# Substitutions in a minibinder against a GST N-terminal domain protein

The target is a GST N-terminal domain-containing protein from Actinomycetota, possibly represented here by a single domain.

Target sequence: MAESTTGNGQITLYTGEYCPYCRRVKNELERLDLGYETVNADADGRETVIQLSGQRAIPILTIGDEVLVDSTYIIRELRKRYAS

Starting minibinder, 93 residues: PSKRALARRAVILLNELMRRAQSTPYAEPITEFAEYMKEAAEHFLKTGDEKMLKSVLAHFNDPDDAEARKIRRQMKEVSPEFIRVNEELFRAL

Folding the sequences together gives this model.
């Protein structure tokens, strides 16, 4: 598995099956041609999502050690940091 | 009304909602969510498999998800009838 080398650290999306908000974030990551990994948030009952973000809600996105929540906010941040 | 009748009604309302949302500041998130929910409803109507639709509705109607509450509020401003049909459909599934 190749690491993302975006200059902001590894991008990881915590996602779930049939998740509309997660699809929004996936689409934006792909539109910006960013490398990322996905983690199934439901595999541990959202324990990791809660630990990282303080909430059960997905998606959450990590860039290195930074945790971003809310698909609309995540998309704005991705555009700000990675779009020309 | 049956699950199928509610799903057919939802598809009609989602198409109208997407058109009306284009003139609002919420167009992008509404359209993206509405397209996905429409896809899920159409999948159910074509195949009888309700797994995708159940999951999409569960995400949309989650009372503890702040983003879901925001989207529901925004969609209610555009189409209160869709919100009523969504509630009926969620209860039926």
């Amino acid at each position: 598995m190749a690491e993302s080398t975006t200059g902001n650290g590894q991008i990881t999306l915590y996602t779930g099956e049939y998740c509309p908000y997660c699809r929004r974030v996936k689409n934006e990551l792909e539109r910006l041609d960013l490398g990322y990994e996905t983690v199934n948030a439901d595999a541990d009952g959202r324990e990791t999502v809660i630990q990282l973000s303080g909430q059960r809600a997905i998606p959450i996105l990590t860039i290195g050690d930074e945790v971003l929540v809310d698909s609309t906010y995540i998309i704005r941040e991705l555009r700000k940091r990675y779009a020309s | 009304p049956s699950k199928r009748a509610l799903a057919r009604r939802a598809v009609i309302l989602l198409n109208e909602l997407m058109r009306r949302a284009q003139s609002t500041p919420y167009a992008e998130p509404i359209t993206e969510f509405a397209e996905y929910m429409k896809e899920a409803a159409e999948h159910f109507l074509k195949t009888g498999d309700e797994k995708m639709l159940k999951s999409v509705l569960a995400h949309f109607n989650d009372p503890d998800d702040a983003e879901a509450r925001k989207i529901r509020r925004q969609m209610k401003e555009v189409s209160p009838e869709f919100i009523r049909v969504n509630e009926e459909l969620f209860r039926a599934l």

The target's site includes a loop (Glu17, Tyr18, Cys19) leading into a helix (Pro20, Tyr21, Arg23, Arg24), with Ala57, Ile58, Asp70, Ser71, Thr72 and Arg79 nearby. The binder meets this mixture of rings and charges with helices 2, 3 and 4.

All structures and binding effects here are computed, and none has been tested experimentally. Each trial alters the incumbent, meaning the best binder design so far.

## Trial 1: Lys70→Arg

Binder Lys70, on helix 4, forms a salt bridge with target Asp70. The arginine variant scores far above the start and becomes the incumbent. The bridge persists, and binder Lys51 gains one to target Glu17. Arginine's broad, flat charged group may engage the carboxylate better.

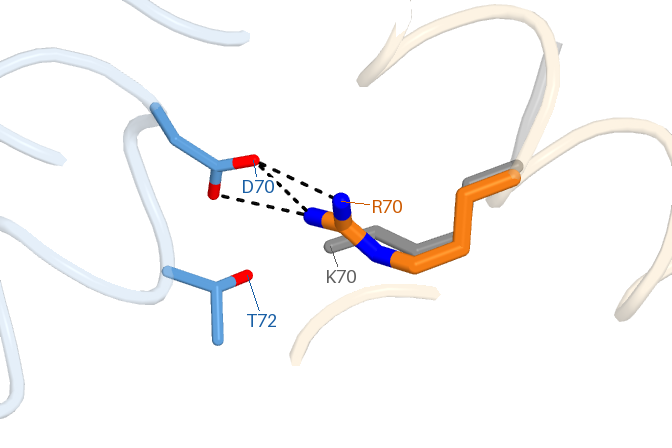
Lys70→Arg beside target Asp70 and Thr72, with the old side chain gray, the new one orange and target residues blue. The close-ups each come from a single predicted structure, whose polar contacts are dashed; only those that persist from model to model count as bonds in the text.

## Trial 2: Glu28→Asp

Glu28, on helix 2, pairs with target Arg79. Shortening it is predicted to weaken binding. Asp28 has no steady contact, probably because it cannot reach the arginine, and binder Lys51 also loses its bridge.

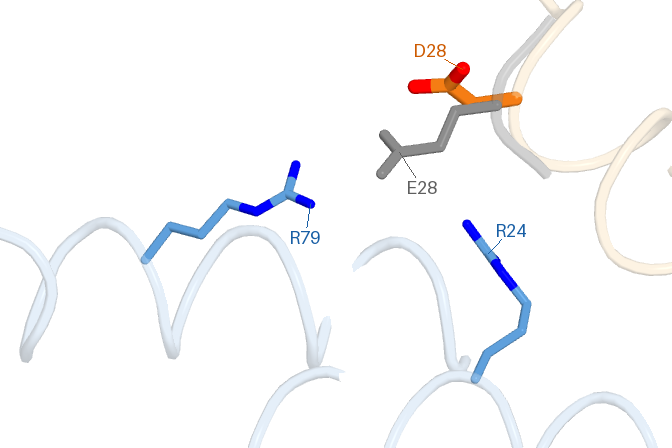
Glu28→Asp with target Arg24 and Arg79.

## Trial 3: Glu32→Asp

Glu32, also on helix 2, lies against target Arg24 in a salt bridge. The substitution is predicted to be helpful and is carried forward. Asp32 keeps both interactions, so the shorter acid may suit this spacing. Elsewhere, binder Tyr36 gains a hydrogen bond to the target's Cys19 backbone, while binder Lys51 and Glu67 lose salt bridges.

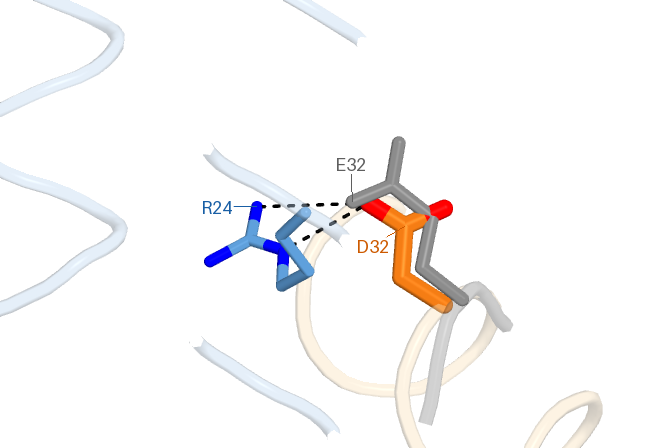
Glu32→Asp beside target Arg24.

## Trial 4: Phe33→Glu

Phe33, on helix 2, rests against target Pro20 and Tyr21. This variant scores below the incumbent. Glu33 touches the same residues, but holding a charge against their largely nonpolar rings probably costs favorable interactions with water.

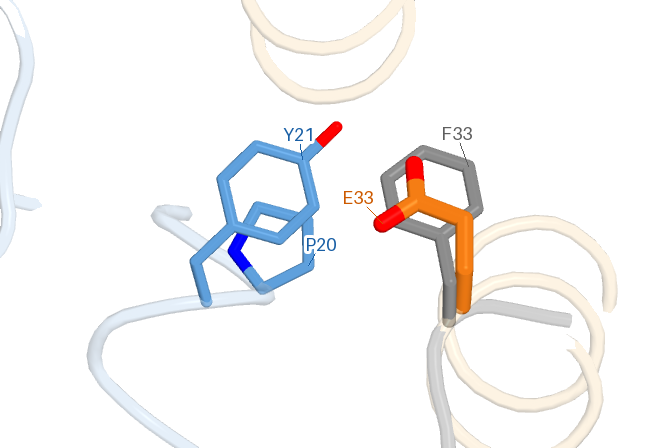
Phe33→Glu with target Pro20 and Tyr21.

## Trial 5: Pro29→Glu

Pro29, on helix 2, only grazes target Arg24 and Thr72. Glutamate is predicted to be harmless, but brings no advantage and is not kept. It hydrogen-bonds to Thr72, perhaps merely replacing a bond to water.

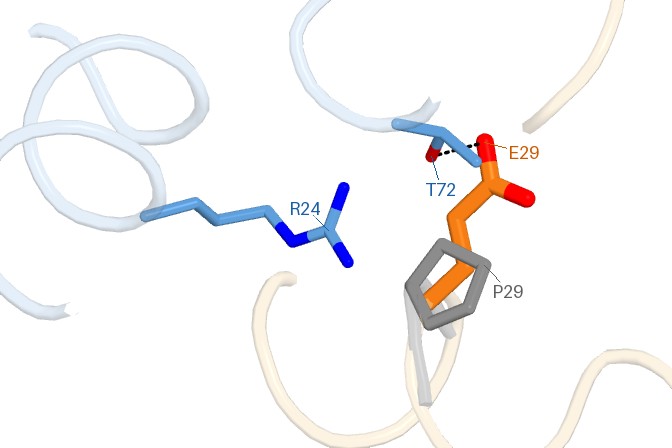
Pro29→Glu near target Arg24 and Thr72.

## Trial 6: Tyr36→Glu and Glu67→Tyr

Tyr36, on helix 2, covers target Tyr18, Cys19, Pro20 and Arg23. Glu67, on helix 4, touches target Tyr21 and Asp70 and hydrogen-bonds to Ser71's side chain and backbone. The variant is predicted to bind far worse. It cannot be placed reliably on the target. Losing either the aromatic packing or the hydrogen bonds could be responsible.

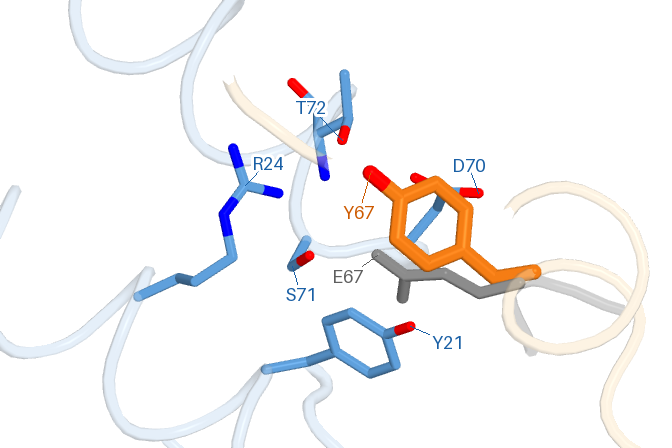
Glu67→Tyr, overlaid on the earlier design's pose, with target Tyr21, Asp70 and Ser71.

## Trial 7: Met52→Phe

Met52, on helix 3, leans on target Tyr18. The variant scores about level with the incumbent, which stays. Phe52 keeps that contact, suggesting that either hydrophobic side chain serves, although some neighboring contacts disappear.

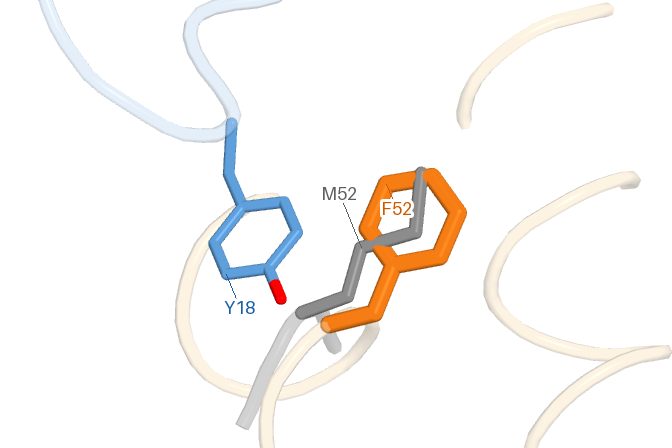
Met52→Phe beside target Tyr18.

## Trial 8: Asn86→His

Asn86, on helix 5, makes no lasting contact with the target. Predicted binding is essentially unchanged, and asparagine stays. Histidine finds no partner either, as expected away from the interface.

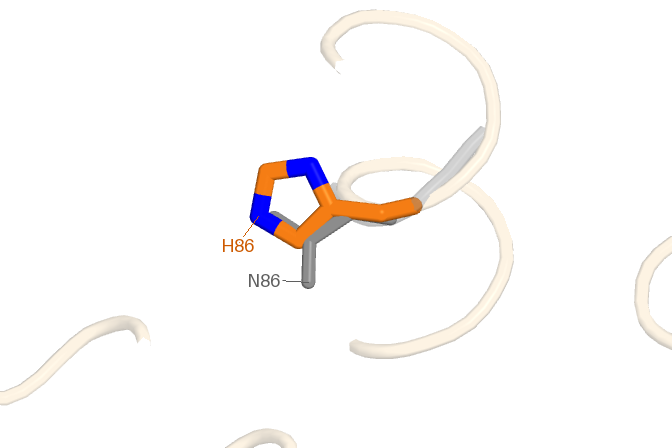
Asn86→His, with no target residue close enough to draw.

## Trial 9: Lys51→Val and Arg70→Asp

Lys51, on helix 3, touches target Tyr18, while binder Arg70 bridges to target Asp70. Together the substitutions are predicted to be harmful. Val51 still meets Tyr18, but the binder's new aspartate sits close to the target's Asp70. Trading attraction for repulsion is the likely cost, though valine may contribute.

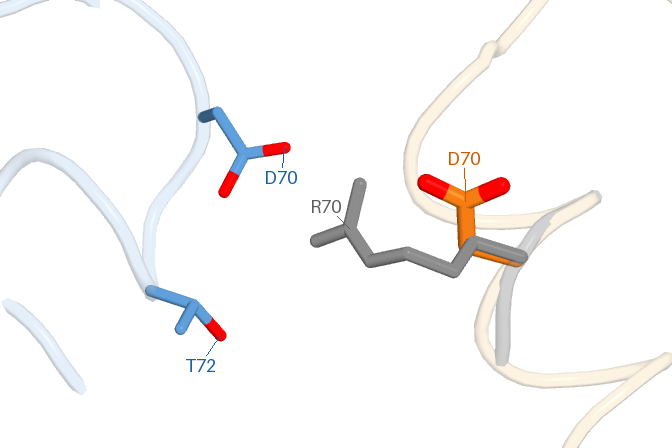
Binder Arg70→Asp with target Asp70 and Thr72.

## Trial 10: Asp65→Trp and Ile71→Phe

Asp65, in a binder loop, contacts target Ala57, and Ile71, on helix 4, brushes target Tyr21. The pair scores below the incumbent. Trp65 spreads across target Tyr21, Ala57 and Ile58, and Phe71 settles against Tyr21. These added contacts do not explain the decline.

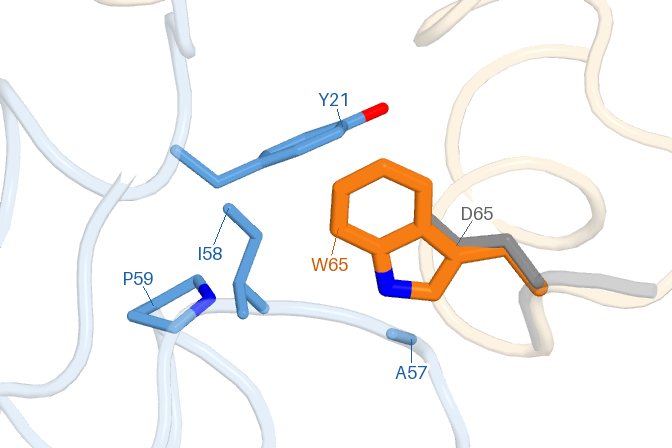
Asp65→Trp with target Tyr21, Ala57, Ile58 and Pro59.

## Trial 11: Glu67→Ile

Binder Glu67 hydrogen-bonds to target Ser71 while sitting near the like charge of target Asp70. Isoleucine is predicted to weaken binding greatly. No dependable bound arrangement emerges. Because this substitution stands alone, it suggests that glutamate's hydrogen bonds matter much more than any nearby repulsion.

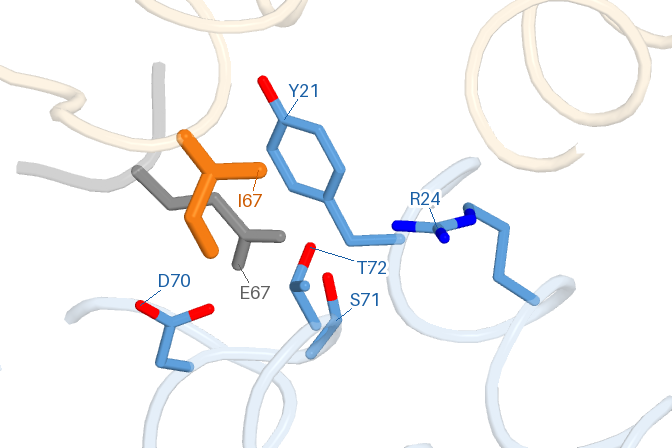
Glu67→Ile with target Tyr21, Asp70 and Ser71.

## Trial 12: Val56→Phe and Asp65→Phe

Val56, on helix 3, sits against target Pro20, and binder Asp65 against target Ala57. This variant is predicted to bind worse. Phe65 retains its contact, but Phe56 only skims Pro20. The ring may fit poorly at 56, or the loop may prefer aspartate, whose replacement also accompanies the decline in trial 10.

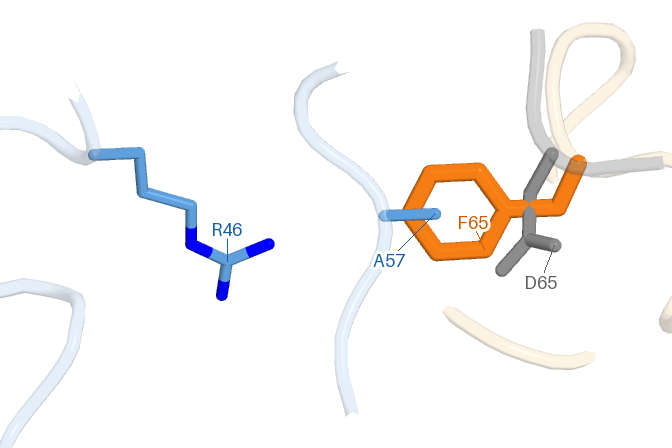
Asp65→Phe near target Arg46 and Ala57.

## Trial 13: Glu67→Phe and Arg70→Asn

These helix 4 residues supply the hydrogen bonds to target Ser71 and the salt bridge to target Asp70, respectively. The variant scores far below the incumbent, and its placement is uncertain. Given trial 11, losing Glu67 could be enough, so asparagine's share is unknown.

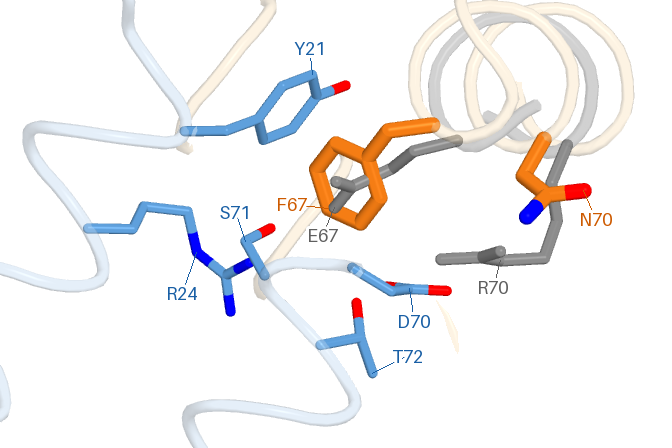
Glu67→Phe and Arg70→Asn with target Tyr21, Asp70 and Ser71.

## Trial 14: Phe33→Val and Ser55→Thr

Binder Phe33 contacts target Pro20 and Tyr21. Ser55, on helix 3, touches target Tyr18 and hydrogen-bonds to its backbone. The pair is predicted to strengthen binding greatly, and both substitutions enter the incumbent.

Val33 and Thr55 keep the same neighbors, without that hydrogen bond. Binder Val56 shifts from target Pro20 to Tyr18, binder His59 bonds to the target's Glu17 backbone, and binder Ala68 meets target Tyr21, while binder Tyr36 loses its bond to Cys19. The compact, branched side chains may let the helices seat better, but neither can be credited alone.

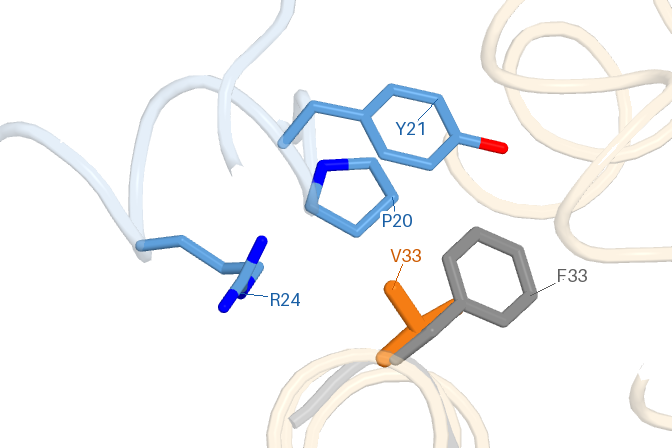
Phe33→Val with target Pro20, Tyr21 and Arg24.

## Trial 15: His59→Leu

His59, on helix 3, touches target Cys19 and Pro20 and bonds to the Glu17 backbone. Leucine scores about the same and is not adopted. It retains only the Cys19 contact, suggesting that histidine's hydrogen bond is dispensable.

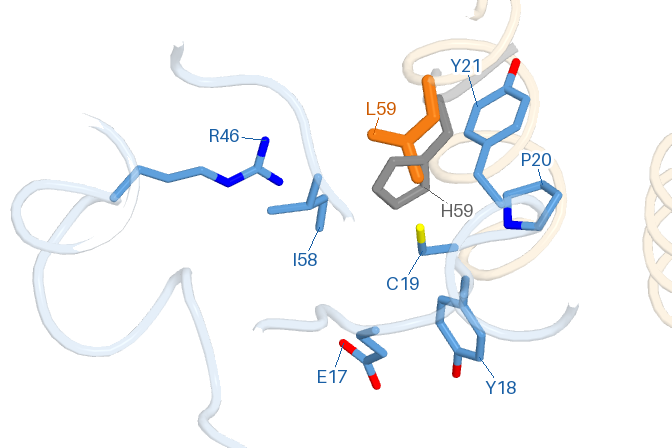
His59→Leu with target Glu17, Cys19 and Pro20.

## Trial 16: Tyr36→Phe

Binder Tyr36 spans target Tyr18, Cys19, Pro20 and Arg23. Removing its hydroxyl is predicted to be harmless, leaving the incumbent in place. Phe36 preserves all these contacts, so the ring probably does the work.

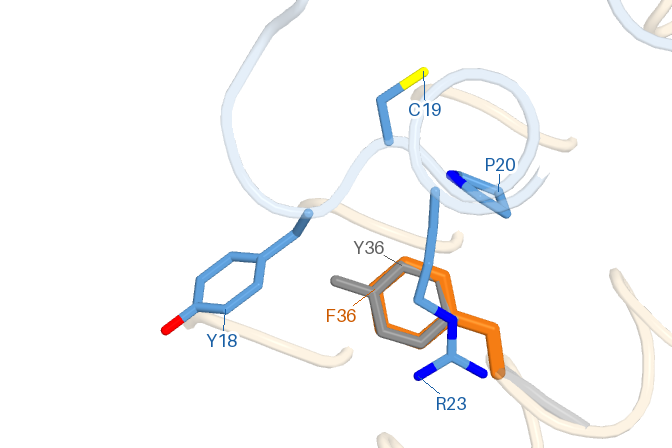
Tyr36→Phe against target Tyr18, Cys19, Pro20 and Arg23.

## Trial 17: Lys51→His

Binder Lys51 now makes only glancing contact with target Tyr18. Predicted binding hardly moves, and lysine stays. His51 lies against target Tyr18 and Glu17 and hydrogen-bonds to the latter, gains perhaps offset by the loss of lysine's charge.

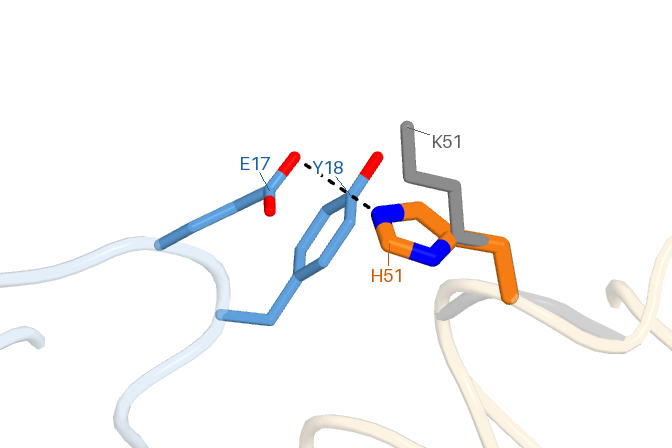
Lys51→His beside target Glu17 and Tyr18.

## Trial 18: Asp32→His and Glu35→Gln

On helix 2, Asp32 bridges to target Arg24, and Glu35 just reaches target Arg23. Replacing both is predicted to be harmful. His32 still touches Arg24 but forms no salt bridge, and Gln35 remains peripheral. Removing negative charge near these arginines is the likely cause, though the individual effects are not separated.

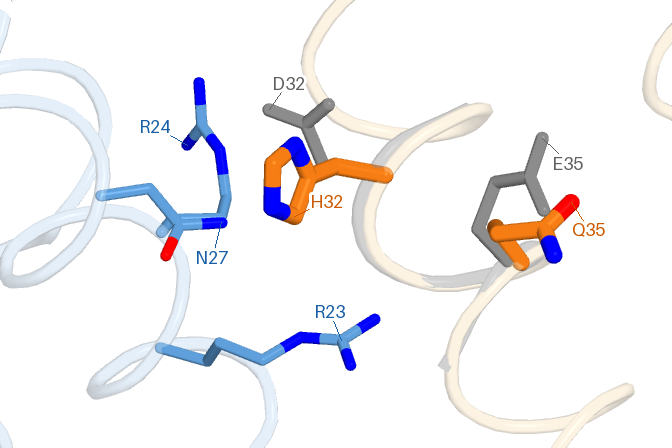
Asp32→His and Glu35→Gln with target Arg23, Arg24 and Asn27.

## The final design and what the target wants

The best design comes from trial 14. It carries Glu32→Asp, Phe33→Val, Ser55→Thr and Lys70→Arg, and scores far above the start with a confidently modeled interface.

Final sequence: PSKRALARRAVILLNELMRRAQSTPYAEPITDVAEYMKEAAEHFLKTGDEKMLKTVLAHFNDPDDAEARRIRRQMKEVSPEFIRVNEELFRAL

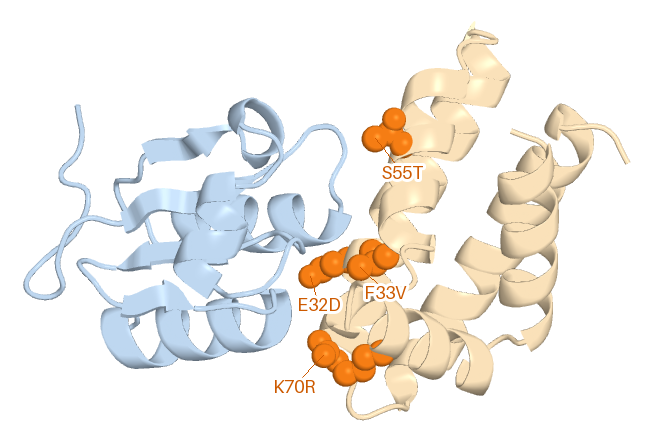
The final complex, with the target pale blue, the binder pale orange and side chains that differ from the start as orange spheres.

The predictions favor complementary charges with the right reach. The binder's Glu28, Asp32 and Glu39 (never varied) face target Arg79, Arg24 and Arg23, with the longer acid preferred at 28 and the shorter at 32. Arginine is preferred at binder position 70, opposite target Asp70. Binder Glu67, hydrogen-bonded to target Ser71, appears least replaceable, since every variant lacking it scores far lower.

Over the target's Tyr18, Pro20 and Tyr21, the predictions favor largely nonpolar packing, with binder Val33 and Thr55 together. Tyrosine or phenylalanine serves at 36, methionine or phenylalanine at 52, and histidine or leucine at 59. They disfavor glutamate at 33, hydrophobic or aromatic replacements at 67, removing the acids at 32 and 35 together, and the bulky aromatic pairs tried at 65 with 56 or 71. Extra contacts alone do not reliably improve predicted binding.